Engineer: How does a nanobody grip a surface that mixes many acidic side chains with arginines and exposed hydrophobic groups? That is the problem at this site on a DUF6980 family protein from an unclassified Microbacterium.

The target, possibly one domain of the protein: MDENDVMVPGTDATDPHSCPMMSTMVADPRFAVRYTPRDRSYAIEERGDHAPGDLRVVQRIDFCPWCGERLPTDLSEQWWDAVDRVTGGAYELGDPLTSLPEQYRTDAWWRGRFDDEGNPVLGPEP

The starting nanobody: DVQLQESGGGLVQAGGSLRLSCAASGSSFGNLDAGWWRQAPGKEREFVARITYHGRTKLADSVKGRFTISIDSAENTLALQMNRLKPEDTAVYYCFAQDYDGYWGQGTQVTVSS

Here is the predicted structure of the unmutated complex.
């Protein structure tokens, strides 16, 4: 395996905020800073051990604690709009996320489609 | 173990009001999507209301104008205010909250007498 296969630390296509410290912290499971790709949100998780399926309490943050810049706006409202559209309104809170196409459980549905303010960057073609 | 625990159920006459609350045992709610479902005897579980962590709400048509869903950030609880109750609202009401996986409460009985 040569050196050209090594990813450069701090360059992260999954975390949209280009602060190397943020990228390091969300990638390290010892720290309670969380990035959720599905809705592009950043949060602080409650400390402690959690069994699978336990409710995790989180507090959303809007600013990077290390560089002080505003983080990209979360896309949870856009996610609900997209899911309602794709399912014809059939998906309800409490339905399994696995009943949705996989792209709506990851960043695939939004990556490259919204700016940092949550506005679409690709308009409908005529 | 974290559990969602409903409270506030009971027996009430038609036209009355009840307020349901939901709390996490041993932990507190954060900014999660959360909601209420209900199940009447002999019926499938049905959606009642949800609130996103941004505060965007949806209510089932059968309860619009009568029920209100809210989150109390200071108390970290989910609430369902139920007004002008009808016998058809009789059911076990379940709290639900979702981050990555979903979590159901144990349910609280609401009985509306005519």

Analyst: It has to match charges locally while covering the greasy patches. All structures here are predicted, and each substitution's effect is inferred from a computed assessment of the interface, not measured. Numbering runs sequentially along each chain, with no antibody scheme. Each mutant is compared with the template, the best design so far.

Engineer: What does R56->T do in the binder's CDR2?

Analyst: Computed binding stays about level. Arginine forms salt bridges with the target's E77 and D81, while threonine hydrogen-bonds to E77. Binder R50 gains a bridge to target E92, which may compensate. The starting design remains the template.

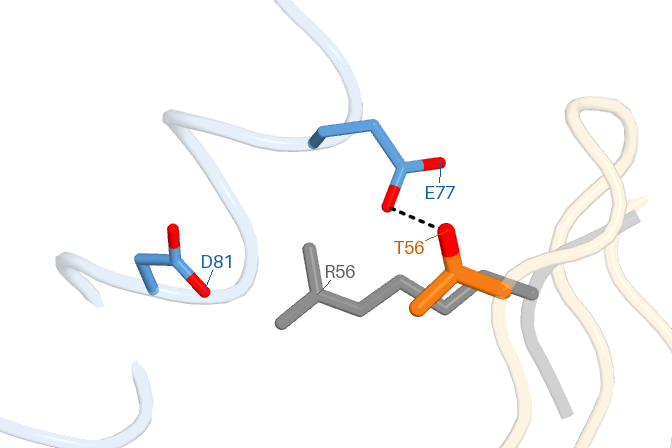
R56->T near target E77 and D81, with the old side chain gray, the new one orange and target residues blue. These views use one predicted model apiece and draw its polar contacts as dashes; a bond that most other predictions lack is treated as absent in the text.

Engineer: And S27->A, in CDR1?

Analyst: It scores about the same, so serine stays. A hydrogen bond to target E46 gives way to a nonpolar contact with V57, and binder N31 gains a backbone hydrogen bond to target R60.

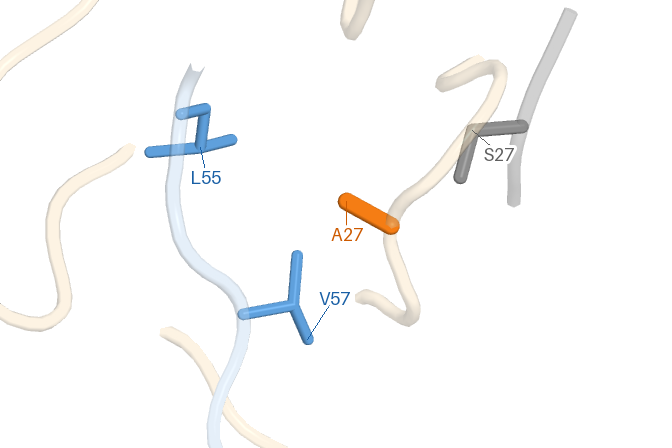
S27->A near target L55 and V57, with the old binder overlaid on the new pose.

Engineer: What if S27->T keeps the hydroxyl?

Analyst: Again there is no predicted change to carry forward. Threonine also leaves target E46 for V57, with the same new bond from binder N31. The E46 hydrogen bond looks replaceable.

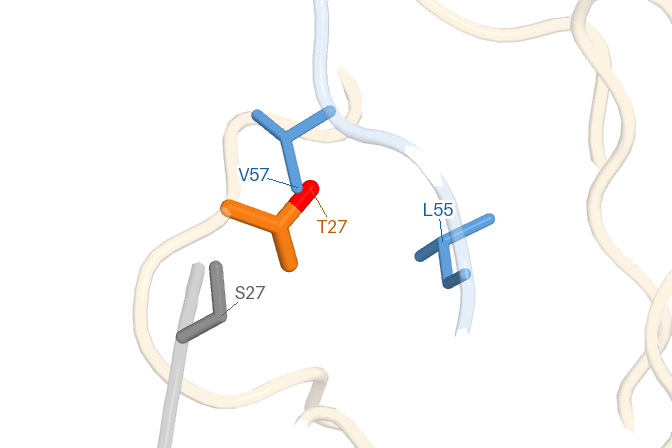
S27->T near target L55 and V57, with the old binder superposed on the new pose.

Engineer: How about Y103->K in CDR3?

Analyst: That is a predicted gain, and it becomes the template. Tyrosine lies across the target's G53, D54 and L55. Lysine keeps the L55 contact, and binder D99 gains a salt bridge to target R60. A flexible cation plausibly suits a loop bearing the acidic D54.

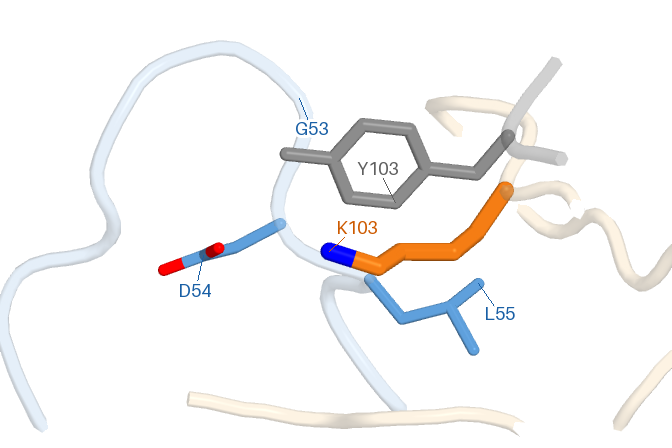
Y103->K beside target G53, D54 and L55.

Engineer: What happens with D99->G, also in CDR3?

Analyst: Computed binding hardly moves, and aspartate stays. It bridges the target's R34 and R60 and hydrogen-bonds to the V58 backbone, whereas glycine only grazes L55 and R56. A new backbone bond between binder Y100 and target R56 may offset the loss.

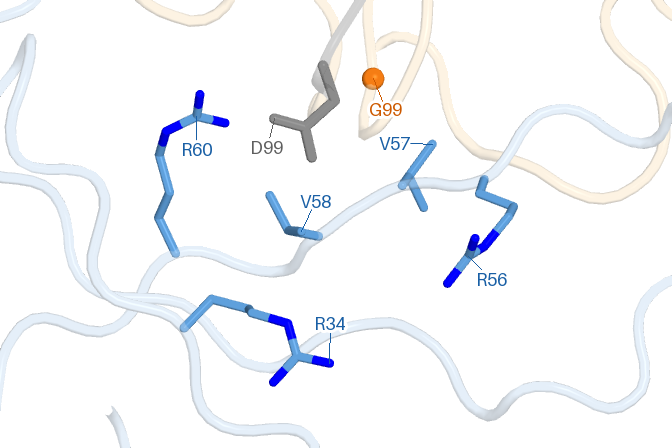
D99->G among target R34, R56, V58 and R60.

Engineer: And L32->V in CDR1?

Analyst: The score is essentially unchanged, so leucine remains. It rests against target L55, while the shorter valine meets V57. Either seems to find a hydrophobic partner on this stretch.

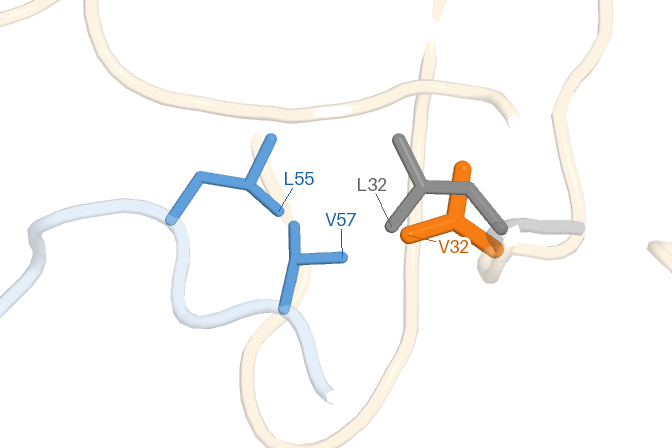
L32->V next to target L55 and V57.

Engineer: Could D99->Y make a difference?

Analyst: It scores level with the template and is not kept. The ring lies against target V58 and R60 in place of the salt bridges, and binder Y100 loses contact with target R34. With glycine also tolerated, a charge at 99 appears optional.

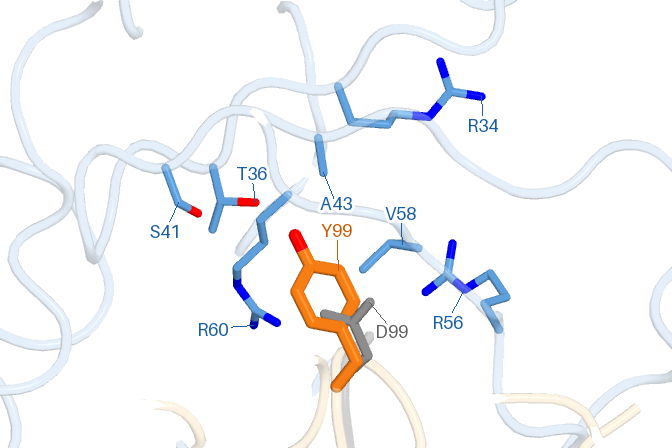
D99->Y with target R34, V58 and R60 among the surrounding residues.

Engineer: What about Y53->F in CDR2?

Analyst: Predicted affinity is much the same, leaving the template as it is. Removing the hydroxyl costs a hydrogen bond to target D74, but the ring still contacts R60 and also meets S76. That bond seems to contribute little here.

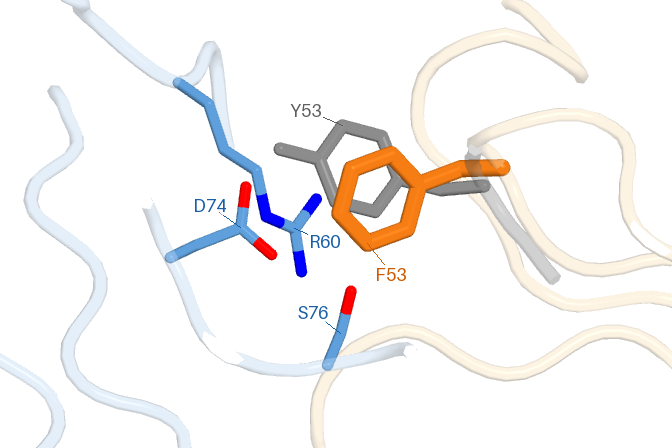
Y53->F near target R60, D74 and S76.

Engineer: And Y53->R?

Analyst: Computed binding goes up, and arginine joins the template. It still lies against target R60, despite their like charges, and binder D33 gains a hydrogen bond to target W80. The nearby acid D74 may favor a cation, though the contacts give no clear explanation.

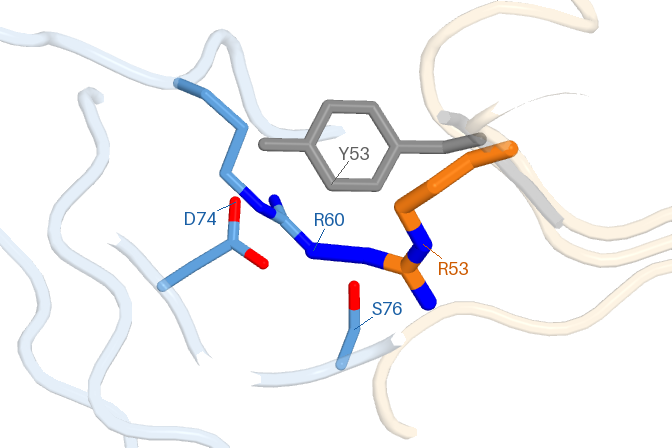
Y53->R beside target R60, D74 and S76.

Engineer: How does A97->E fare in CDR3?

Analyst: It scores below the template and is dropped. Both residues merely brush target L55, but binder L32 loses its contact with L55, and binder K103 loses a salt bridge to target D54. An added acid may sit poorly near that hydrophobic and acidic pair.

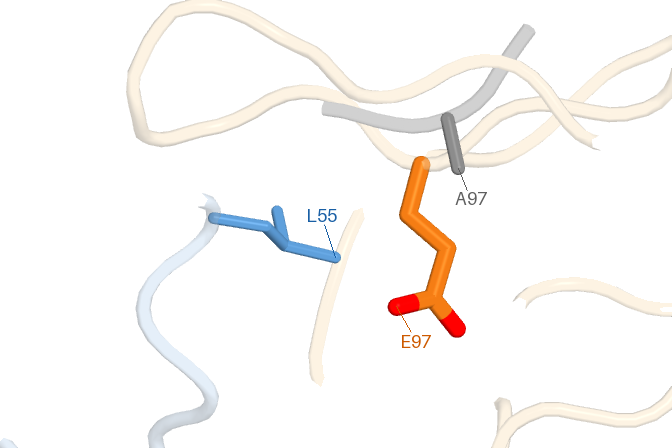
A97->E near target L55.

Engineer: What of D101->G, in the same loop?

Analyst: A large predicted gain makes this the template. Neither residue has much contact with the target's D54 and L55. Removing a negative charge near D54 and adding flexibility may let the loop settle. Binder Q98 gains a hydrogen bond to the target's G94 backbone, and binder K58 a salt bridge to target D84.

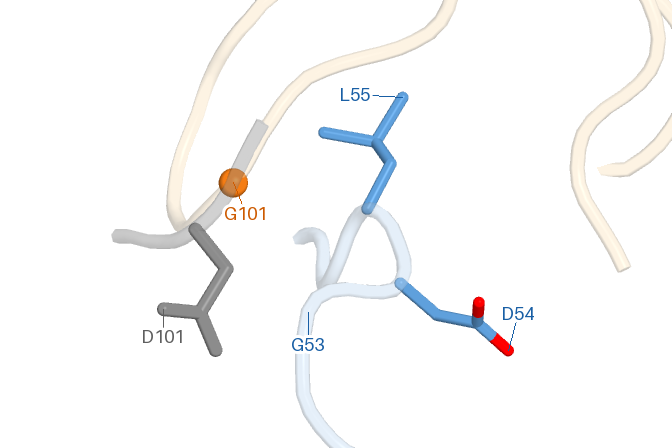
D101->G by target G53, D54 and L55.

Engineer: Does R53->K matter?

Analyst: Computed binding holds about steady, and arginine is retained. Lysine keeps the contact with target R60 but lacks the salt bridge that arginine makes to D74 in this template. That bridge is apparently not essential.

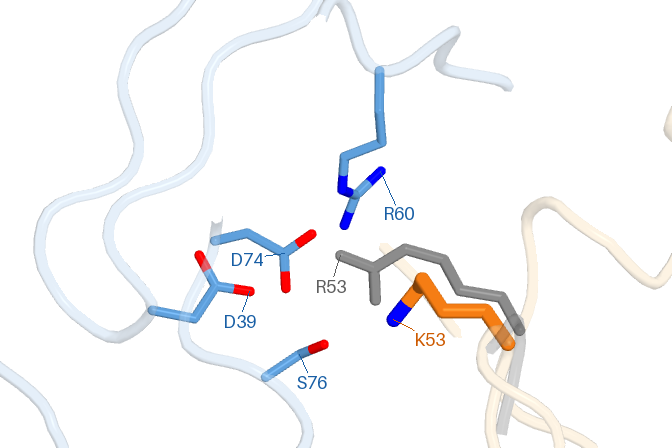
R53->K among target D39, R60, D74 and S76.

Engineer: And G101->I?

Analyst: It is expected to reduce affinity sharply, so glycine stays. Isoleucine presses against target G53, where glycine has only a light touch, and binder Q98 loses its bond to target G94. Isoleucine is uncharged too, so glycine's advantage probably involves small size or backbone freedom.

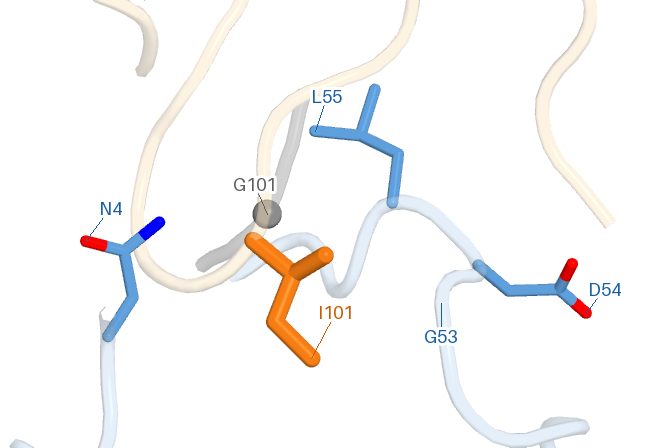
G101->I beside target G53, D54 and L55.

Engineer: What does Y100->Q do in CDR3?

Analyst: This mutant is superior by the score and becomes the template. Glutamine preserves tyrosine's contact with target R34 and hydrogen bond to T36, while giving up R56 and V58. The binder's N-terminal D1 gains hydrogen bonds to target E46 and H50. A slimmer polar residue may allow a better overall fit.

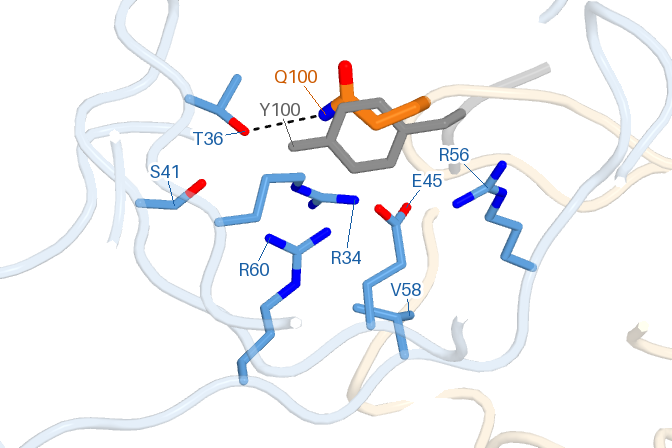
Y100->Q near target R34, T36, R56 and V58.

Engineer: And its CDR3 neighbor, G102->A?

Analyst: Computed binding goes down, and glycine is kept. Both make a backbone hydrogen bond with target G53, but binder D1 loses its bonds to target E46 and H50. The added methyl may restrict the loop enough to shift the binder.

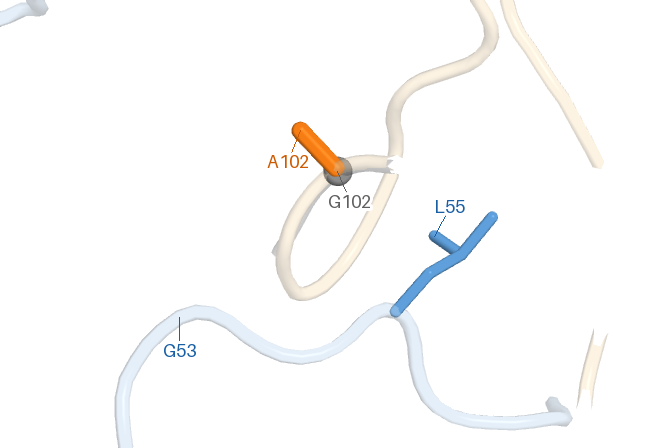
G102->A near target G53 and L55.

Engineer: How about F96->W, at the base of CDR3?

Analyst: That is a large predicted loss, so phenylalanine remains. Either ring contacts target L93 and G94, but salt bridges disappear between binder R50 and target E92, and between binder R53 and target D39. The bigger indole may push the surfaces out of register.

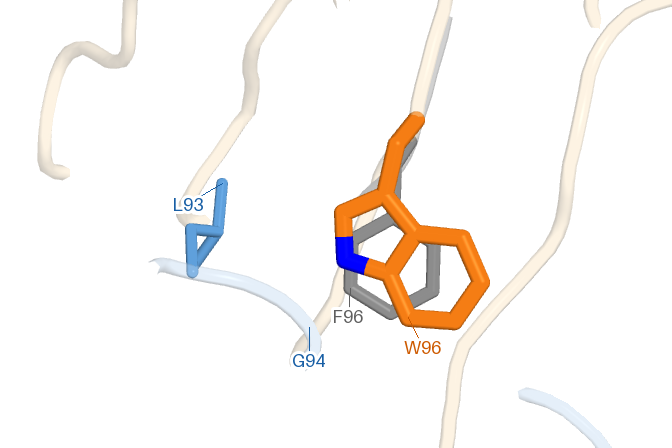
F96->W against target L93 and G94.

Engineer: What comes of R53->P?

Analyst: It scores far below the template and is discarded. Arginine here bridges target D39 and D74 and lies along R60, while proline makes no lasting contact. It lacks the reach of the other residues tried at 53 and may also distort CDR2.

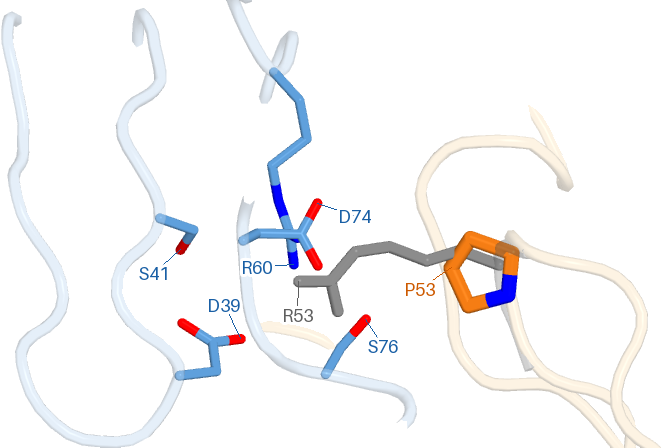
R53->P near target D39, R60 and D74.

Engineer: And N31->H in CDR1?

Analyst: It is inferior by the score, and asparagine stays. Asparagine hydrogen-bonds to the target backbone at V58 and R60 and nestles against V58 and Q59. Histidine only skims Q59, suggesting that its ring cannot reproduce the compact amide's geometry.

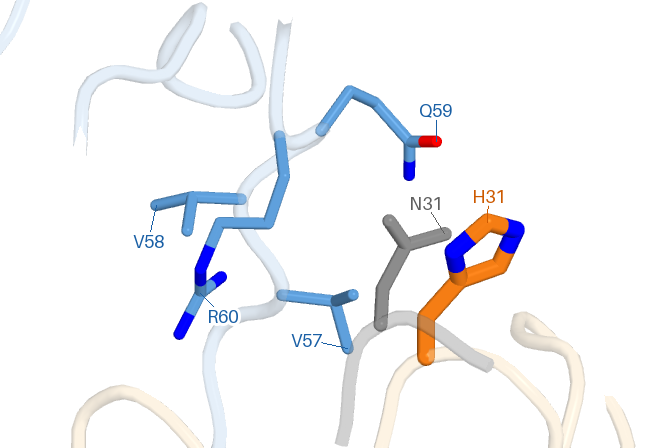
N31->H along target V57, V58, Q59 and R60.

Engineer: What does R53->Y do in the current template?

Analyst: Predicted binding is about equal, so arginine remains. Tyrosine replaces the salt bridges with hydrogen bonds and close contacts to target R60, D74 and S76. Arginine's earlier advantage therefore seems to depend on the rest of the binder.

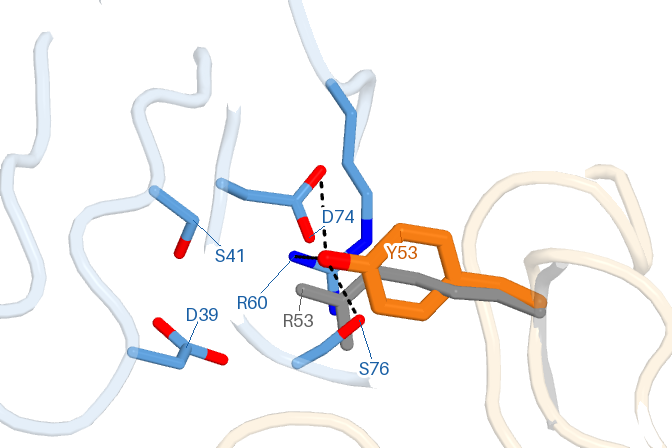
R53->Y near target D39, R60, D74 and S76.

Engineer: Which design is best overall?

Analyst: The one carrying Y53->R/Y100->Q/D101->G/Y103->K. It scores far above the start, and its interface is confidently predicted, though real binding is unknown.

Its sequence: DVQLQESGGGLVQAGGSLRLSCAASGSSFGNLDAGWWRQAPGKEREFVARITRHGRTKLADSVKGRFTISIDSAENTLALQMNRLKPEDTAVYYCFAQDQGGKWGQGTQVTVSS

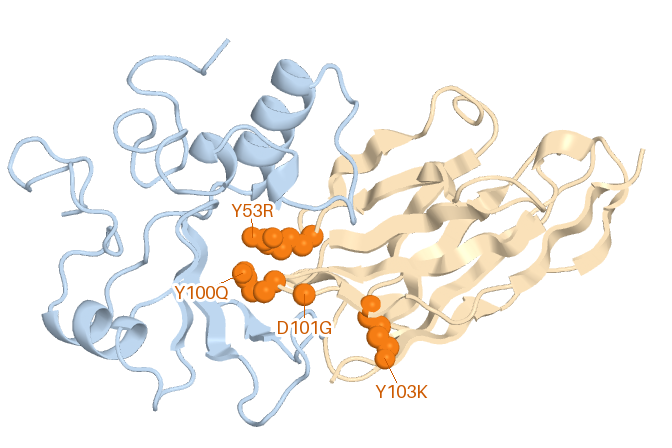
The final complex, with the target pale blue, the binder pale orange and side chains that differ from the start as orange spheres.

Engineer: So what does this target want from a binder?

Analyst: Along the target's G53 to L55 loop, the predictions favor a compact, flexible CDR3, with glycines at 101 and 102 and lysine at 103. They also favor glutamine at 100 facing target R34 and T36, asparagine at 31 against the target backbone, and phenylalanine at 96 on target L93 and G94. Binder position 53 suits a long cation or an aromatic ring that reaches target R60.

In the model, binder R50, R56 and K58 meet the target's acids E77, D81, D84 and E92, although threonine serves at 56 and the other two are untested. Binder positions 27, 32 and 99 tolerate the alternatives tried. The predictions disfavor acids at 97 and 101, added bulk at 31, 96, 101 and 102, and proline at 53.